# Substitutions in an antibody Fv against a Mesotoga GrpB family protein

The target is a GrpB family protein from the bacterium Mesotoga, and the sequence used here may be just one domain of it.

Target sequence: MRGKPVIVEEYSTAWPRLFKEEAERISASLNELQKTIEHIGSTAVPGLQAKPVIDIMIGVSSLEQADSCVPSIERTGYLYSPEHEDSMPERRYFERSGSEIYYHVHMVVFGSKFWKEHIFFRNYLR

Starting antibody Fv: VH: EVQLQESGTELVKPGASVKISCKASGYTFTYYNMHWVKQRPEQGLEWIGYINPSSGSTKYNEKFKVKATLTADQSSSTAYMQLNSLTSEDSAVYFCKRDSLESGEPDYWGQGTTLTVSS VL: DIELTQSPSSLSASLGGKVTITCKASQDVYDVLGWYQHKPGKGPRLLIHYASDLRPGIPSRFRGSGSGRDYSFSISNLEGGDIATYYCLQFFDGFTFGGGTKLEIK

This is the structural model for those sequences.
Amino acid sequence: MRGKPVIVEEYSTAWPRLFKEEAERISASLNELQKTIEHIGSTAVPGLQAKPVIDIMIGVSSLEQADSCVPSIERTGYLYSPEHEDSMPERRYFERSGSEIYYHVHMVVFGSKFWKEHIFFRNYLR
Amino acid sequence: EVQLQESGTELVKPGASVKISCKASGYTFTYYNMHWVKQRPEQGLEWIGYINPSSGSTKYNEKFKVKATLTADQSSSTAYMQLNSLTSEDSAVYFCKRDSLESGEPDYWGQGTTLTVSS
Amino acid sequence: DIELTQSPSSLSASLGGKVTITCKASQDVYDVLGWYQHKPGKGPRLLIHYASDLRPGIPSRFRGSGSGRDYSFSISNLEGGDIATYYCLQFFDGFTFGGGTKLEIK
Repeated sequence: MRGKPVIVEEYSTAWPRLFKEEAERISASLNELQKTIEHIGSTAVPGLQAKPVIDIMIGVSSLEQADSCVPSIERTGYLYSPEHEDSMPERRYFERSGSEIYYHVHMVVFGSKFWKEHIFFRNYLR
Repeated sequence: EVQLQESGTELVKPGASVKISCKASGYTFTYYNMHWVKQRPEQGLEWIGYINPSSGSTKYNEKFKVKATLTADQSSSTAYMQLNSLTSEDSAVYFCKRDSLESGEPDYWGQGTTLTVSS
Repeated sequence: DIELTQSPSSLSASLGGKVTITCKASQDVYDVLGWYQHKPGKGPRLLIHYASDLRPGIPSRFRGSGSGRDYSFSISNLEGGDIATYYCLQFFDGFTFGGGTKLEIK
């Protein structure tokens, strides 16, 4: 993860709400898509200190489906960052900044390594 | 609280059409796809399709693509399913179901609409 | 299209006992599979998500397991309130329900 340093903060009860509001915005933009939208990363674990980054994982059936969603995700204000695909070709990555919070979108195929690891680690820590 | 209120029981003749409604409340209707599911005692549950109420976009199980037409009315927060050319095979309970975005969220279903197709 | 073969189609068991239901997919569904309880006159109720993840508020006597194409669901310490029909659902590609298992308690 490359960008401005962010400070680890106390767990905020606003993080689940911010995730849900953002997931709803994204879901409304995604036509004809079978998907799930999961809160992952440290902000998805109640009580855990974390950098204020809302990590959003969108599961899809194929990378072709993920590629077809890029314009829709960008229309919600996200920046698509294809340069990360050199090291992680199984993921499509997007980012957006709020006033005091950052949003990262990870679009991956269901059952992929990325998907399994992030779901398992979140559930383990909860 | 999230509620999905379906239209009442329908008794119809073969060859006719019927339109089943699902009125949503307690959440923003346009943020979630609405799914439809058919239930018969011998055949269990079958997914019919879904609609995105914000855009009107639909996706159907191929088995139901000709049989069913899904629509939504944003002003009334109501999803509709029209079933055409009814036969006895269409006699079933039909549920609407709101999309579940995250695995930890509740799974919301309507109460079911019983459709009986009889001569 | 992905098919789910659910077994058995019906079960009869005693209060306090344990039952196991299986669900076999026609292809790998990568744990993108859930288990539903359906009682007459009510909508289906999701018990297990992602093959093994217990939904909030569901007792731990309900358990899901499996991977790949082969999934299992069990109920231990059976109660009268467990009388229902149970379904697996895959949502990896499309949506497909298993044929259902009707549970009776004698």

The site runs from a helix (F19 to A28) through a loop (L30 to K35) into a strand (T36 to H39). It also takes in loop residues S61, F110 and G111, and a helical stretch that includes W115 and R122.

Every structure and binding effect described here is predicted by computation, not measured. Antibody residues carry a VH or VL label and are numbered sequentially along each chain; unlabelled residues belong to the target. Each candidate is built on the best design so far, the incumbent, and compared with it.

## VH D99→N, VH L101→I and VL D53→E

These substitutions leave the predicted hold on the target far looser than the starting design's. Beforehand, VH D99 in CDR-H3 grazes K35, while VH L101 rests against A23, E24 and S27 and forms a backbone hydrogen bond with I37. VL D53 in CDR-L2 hydrogen-bonds to N123. The candidate has no reliable modelled placement, so even these conservative changes are not tolerated together. None can be singled out, and all are dropped.

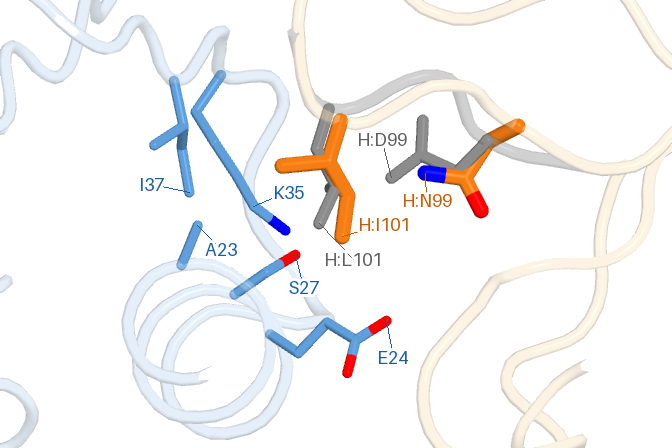
VH L101→I and VH D99→N near A23, E24, S27, K35 and I37, with old side chains gray, new ones orange and target residues blue. In every panel, a dashed line is a polar contact in that particular model; the text goes by what most predictions agree on, which may be fewer bonds.

## VH Y31→F

Against the target, VH Y31→F is predicted to perform better than the incumbent. This CDR-H1 position keeps both its packing against E24 and its backbone hydrogen bond to S27, so the hydroxyl appears dispensable. Elsewhere, VH Y50 comes to lie against E32 and bond to its backbone, which may contribute. The substitution is carried forward.

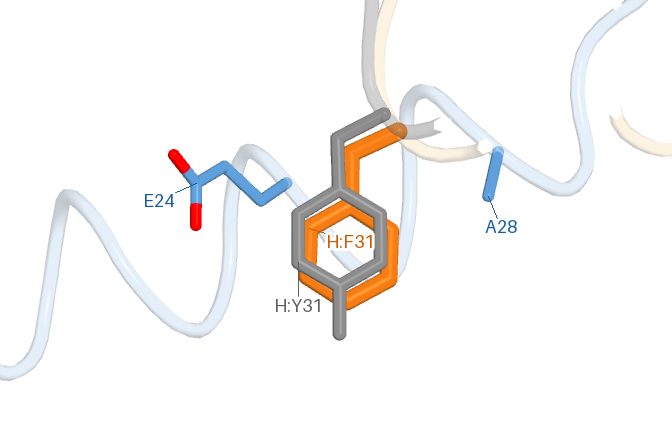
VH Y31→F beside E24 and A28.

## VH N33→D

Should VH N33→D be made, predicted recognition of the target deteriorates sharply. VH N33, in CDR-H1, lies against K35 and hydrogen-bonds to it. An aspartate might be expected to pair with that lysine, yet the model cannot settle on a complex. The incumbent stays.

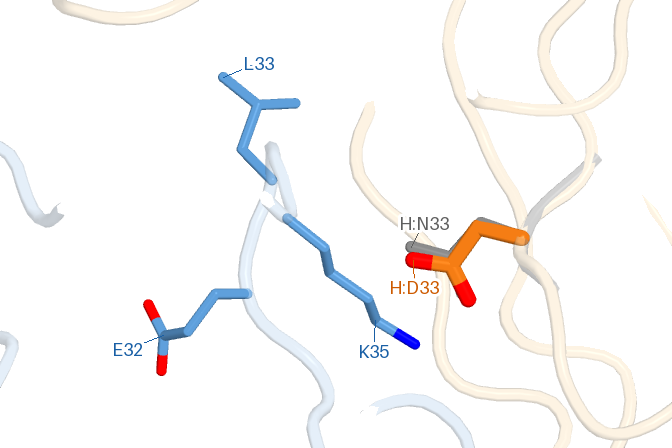
VH N33→D laid onto the earlier design's pose, with E32, L33 and K35.

## VL R55→Q

All told, the VL R55→Q candidate is predicted to bind more strongly. Neither residue at this CDR-L2 position keeps in contact with the target, and VH Y50 loses its bond to the E32 backbone. The contacts do not explain the gain, though removing a positive charge could act indirectly. This candidate becomes the incumbent.

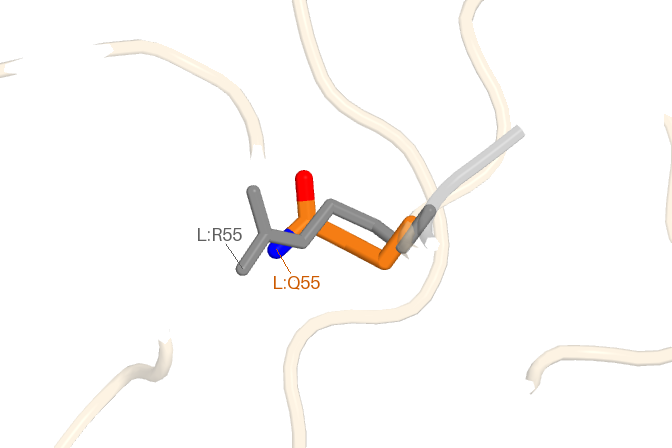
VL R55→Q, with no target residue near enough to draw.

## VH D99→Q

With VH D99→Q, the modelled interaction is weakened. The aspartate grazes K35, and the glutamine only brushes Q34 and K35. VH L101 loses its packing against I37, VL F92 trades its backbone bond to Q34 for one to S61, and VH Y50 regains its bond to E32. Removing a negative charge near K35 may account for the setback. The incumbent stands.

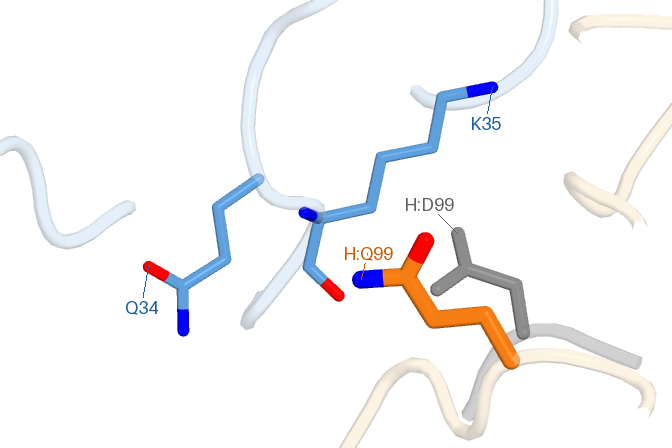
VH D99→Q beside Q34 and K35.

## VH N33→D, with VL Q55 in place

VH N33→D leaves the predicted hold far looser than the incumbent's. Here the asparagine makes only glancing contact with L33 and K35, and the aspartate again yields no dependable complex. One possible reason is that VH D99 is also near K35, so the added acid crowds like charges together. The candidate is set aside.

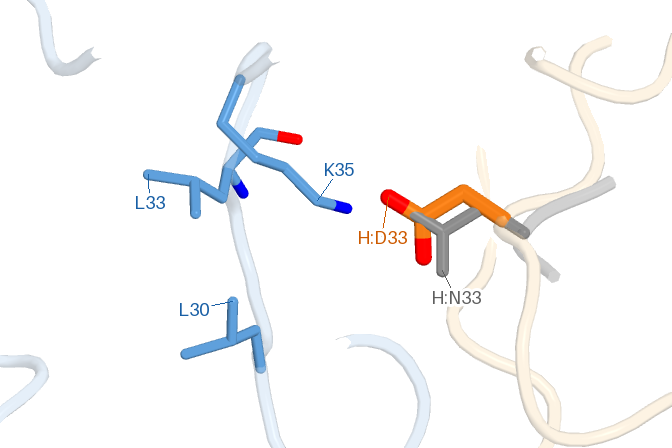
VH N33→D laid onto the earlier design's pose, with L30, L33 and K35.

## VH N52→D

The VH N52→D candidate is predicted to perform far worse than the incumbent. VH N52, in CDR-H2, hydrogen-bonds to N31 and the backbone of A28 and L30, whereas aspartate only skims N31 and E32. An amide can donate hydrogen bonds to backbone carbonyls and a carboxylate cannot, which probably explains the loss. VH S55 and VH S57 also let go of N31, and new contacts elsewhere with A28 and Q34 do not compensate. The asparagine stays.

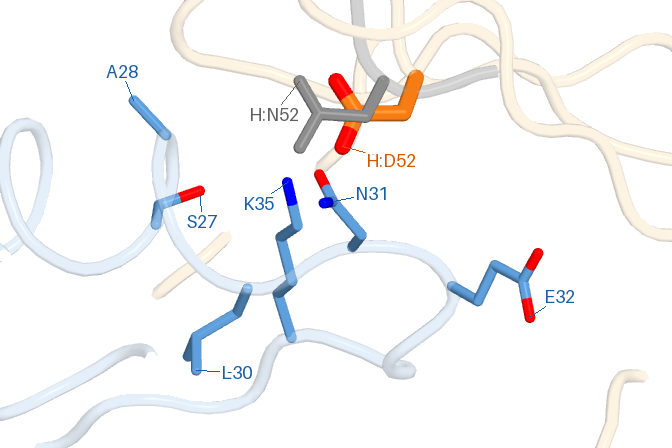
VH N52→D among S27, A28, L30, N31, E32 and K35.

## VL V29→I

If VL V29→I is made, predicted recognition continues essentially unaltered. Neither side chain at this CDR-L1 position maintains contact with the target, and the extra carbon seems to be tolerated. The incumbent is retained.

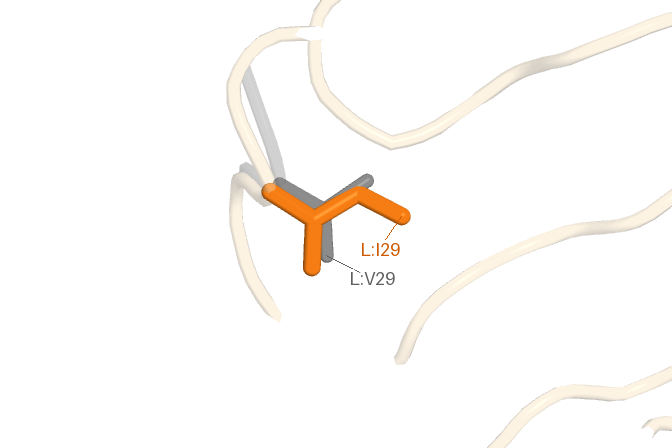
VL V29→I, with no target residue close enough to show.

## VL Y50→L, VL F91→H and VL F92→L

Taken together, these substitutions are predicted to make binding much weaker. VL Y50 in CDR-L2 lies against T36, E38 and W115 and hydrogen-bonds to E38; leucine has no hydroxyl and scarcely reaches E38 and W115. In CDR-L3, VL H91 loses the phenylalanine's light contact with Q34 and T36, while VL L92 keeps F110 but gives up Q34 and S61. CDR-H2 loses contacts too. The damage cannot be assigned to any single change, and none is kept.

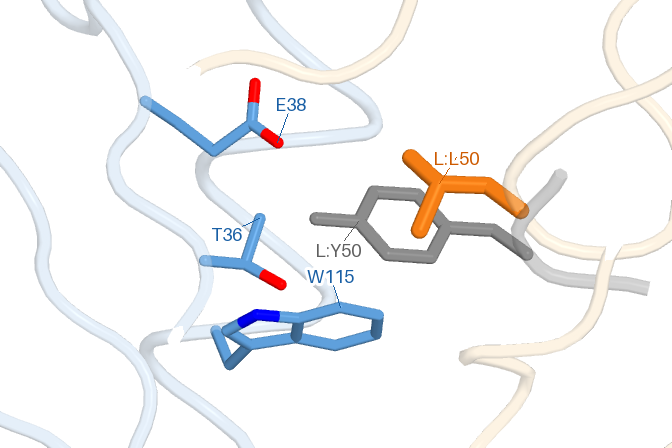
VL Y50→L beside T36, E38 and W115.

## VH L101→F

In the VH L101→F candidate, the predicted interaction is weakened. Phenylalanine preserves the leucine's contacts with A23, E24, S27 and I37 and reaches K20 and K35 as well, while VL Y50 loses T36. Touching more residues need not mean fitting better: the ring may be too bulky for the space between helix and strand. Leucine remains.

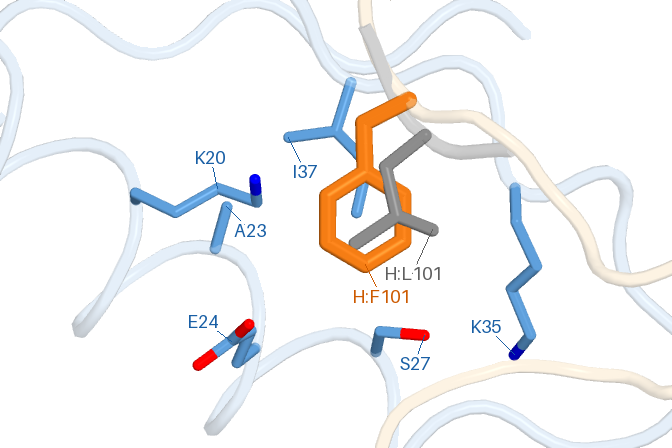
VH L101→F among K20, A23, E24, S27, K35 and I37.

## VL F92→M

VL F92→M leaves the predicted hold about as it was. Methionine still lies against F110, though the contact with S61 and the backbone bond to Q34 disappear. A flexible nonpolar side chain can apparently stand in for the ring. With no gain, the incumbent stays.

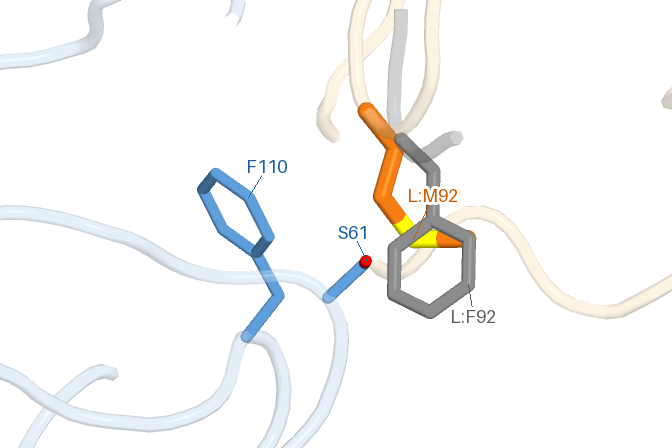
VL F92→M beside S61 and F110.

## VH E105→P

Against the target, VH E105→P is predicted to perform far worse than the incumbent. The CDR-H3 glutamate only grazes K20 here, though it forms a salt bridge with it in the starting design. With proline, no convincing complex emerges. Proline removes the charge and restricts the backbone, so it may distort the loop. It is not adopted.

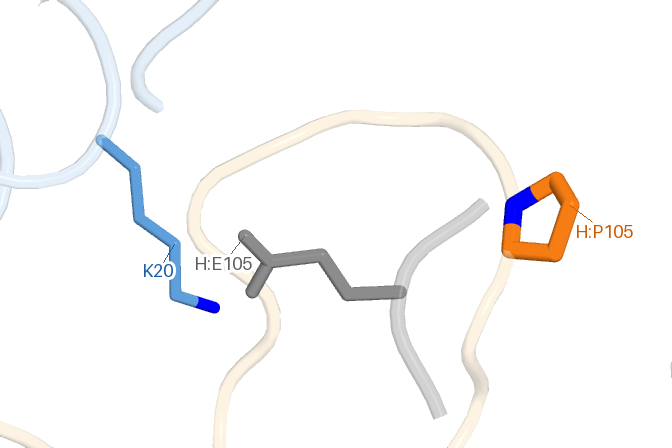
VH E105→P near K20.

## VL F92→Y

Should VL F92→Y be made, predicted recognition deteriorates badly. The phenylalanine nestles against S61 and F110 and bonds to Q34 through its backbone, but the tyrosine candidate cannot be placed with confidence. Since methionine is tolerated, the likely trouble is a hydroxyl that adds length and polarity to a snug nonpolar contact. Phenylalanine is kept.

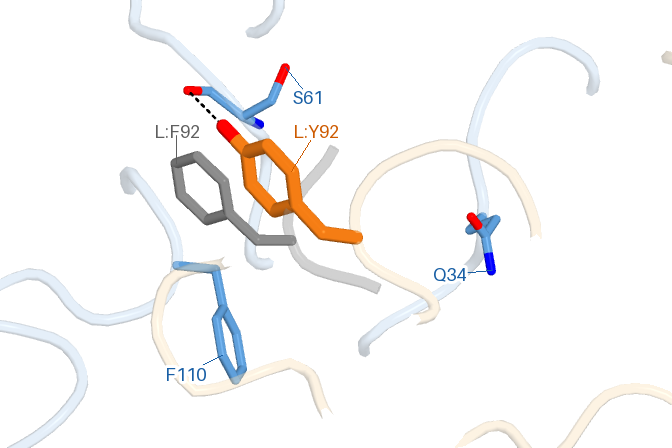
VL F92→Y with Q34, S61 and F110.

## VH L101→D

All told, the VH L101→D candidate is predicted to bind far more weakly. The leucine's fit against A23, E24, S27 and I37 gives way to an unresolved placement. Aspartate would put a negative charge into a partly nonpolar space beside E24. Together with the phenylalanine result, this suggests that both size and greasiness matter. The incumbent is unchanged.

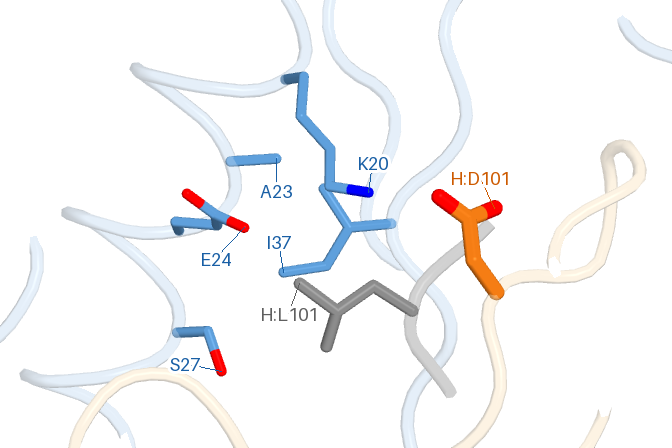
VH L101→D laid onto the earlier design's pose, with K20, A23, E24, S27 and I37.

## VH Y50→M, VH S55→D and VH E102→D

With these substitutions, the modelled interaction is greatly weakened. In CDR-H2, VH M50 touches L33 and Q34 but lacks the tyrosine's contact with E32 and its bond to the L33 backbone, and VH D55 loses the serine's bond to N31. In CDR-H3, the shorter VH D102 keeps F19 and the salt bridge to R122, but loses the bond to the H39 backbone while staying near the like-charged E38. The Fv also moves on the target, and VH N52 loses its hydrogen bonds. The individual effects cannot be separated, and all are discarded.

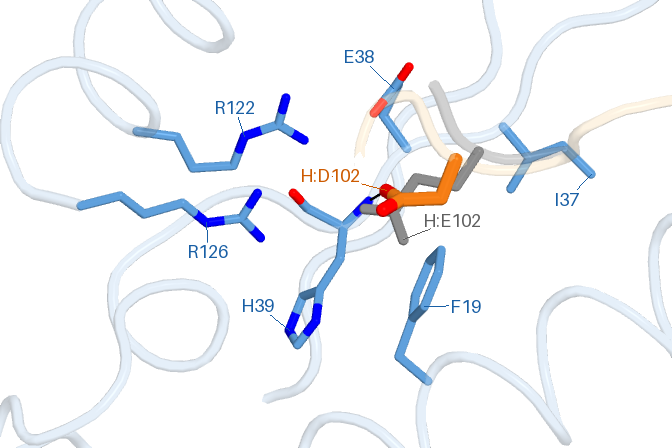
VH E102→D among F19, I37, E38, H39, R122 and R126.

## VH N33→D, VH D99→Q and VL V29→I

This combination leaves the predicted hold tighter than the incumbent's. Where the old residues only grazed K35, VH D33 now forms a salt bridge with it and VH Q99 lies against it. VH K59 gains contact with E32, and VL I29 remains away from the target.

Alone, each VH substitution is unfavorable and the VL substitution is neutral. A plausible reading is that the K35 region suits a single acid, best placed at VH 33, and that VH D99→Q relieves the charge crowding. A contribution from VL I29 cannot be excluded. All are carried forward.

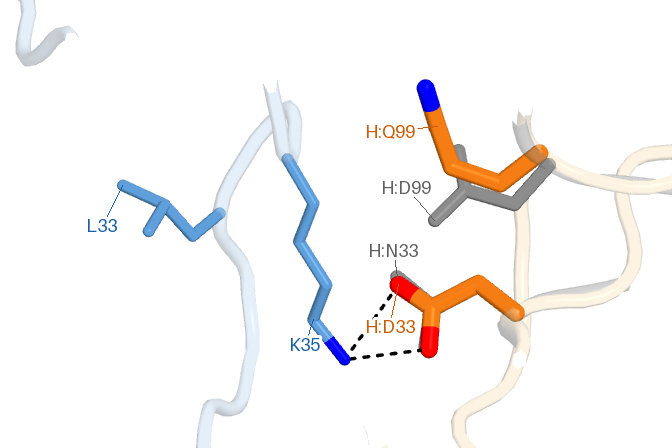
VH N33→D and VH D99→Q beside L33 and K35.

## VH S55→Y

The VH S55→Y candidate is predicted to perform far worse than the incumbent. Tyrosine lies against S29 and N31 but loses the serine's hydrogen bond to N31. VH N52 loses its bond to N31, VH S57 its contact there, and VH Y50 its packing against E32, despite new bonds to Q34 elsewhere. The large ring probably disturbs the close polar fit of CDR-H2. Serine stays.

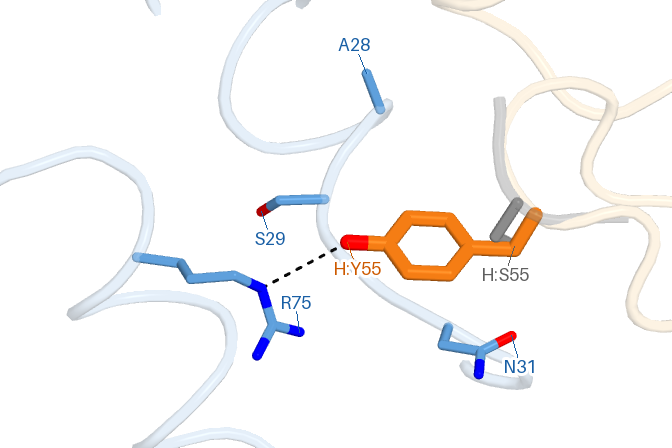
VH S55→Y with A28, S29, N31 and R75.

## The resulting design

The best design carries VH Y31→F, VH N33→D, VH D99→Q, VL V29→I and VL R55→Q. Its interface is modelled with confidence, and it is predicted to bind far better than the starting Fv.

Final sequence: VH: EVQLQESGTELVKPGASVKISCKASGYTFTFYDMHWVKQRPEQGLEWIGYINPSSGSTKYNEKFKVKATLTADQSSSTAYMQLNSLTSEDSAVYFCKRQSLESGEPDYWGQGTTLTVSS VL: DIELTQSPSSLSASLGGKVTITCKASQDIYDVLGWYQHKPGKGPRLLIHYASDLQPGIPSRFRGSGSGRDYSFSISNLEGGDIATYYCLQFFDGFTFGGGTKLEIK

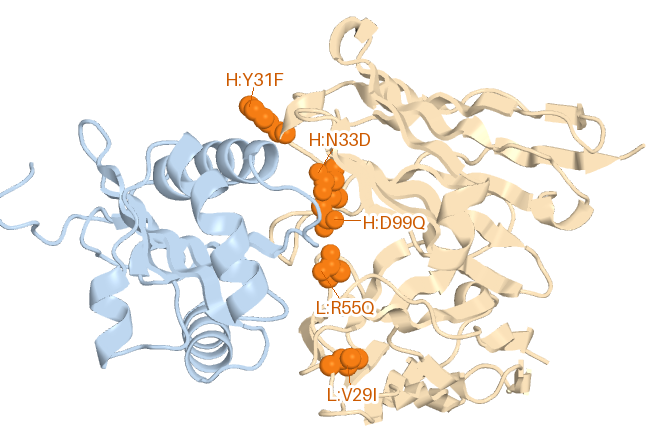
The whole final complex, with the target pale blue, the Fv pale orange and side chains that differ from the start as orange spheres.

## What this target wants from a binder

Along the target's loop, the predictions favor precise polar partners: an amide at VH 52 for N31 and the nearby backbone, a small hydroxyl at VH 55, and aspartate at VH 33 for K35, paired with neutral glutamine at VH 99. They favor leucine at VH 101 between helix and strand, phenylalanine at VH 31 against E24, and phenylalanine or methionine at VL 92 against F110. Away from the contacts, glutamine is preferred to arginine at VL 55.

The modelled interface also uses VH E102 against R122 and R126, VH E105 against K20, VH Y50 against E32, and VL Y50 against E38 and W115. Only VH E105 among these is tested alone, so their individual worth is less certain.

The predictions disfavor acids at both VH 33 and VH 99, or at neither, as well as aspartate at VH 52 or VH 101, aromatic bulk at VH 55 or VH 101, tyrosine at VL 92 and proline at VH 105. Around K35, they favor choosing residues together, since substitutions that fail singly can succeed in combination.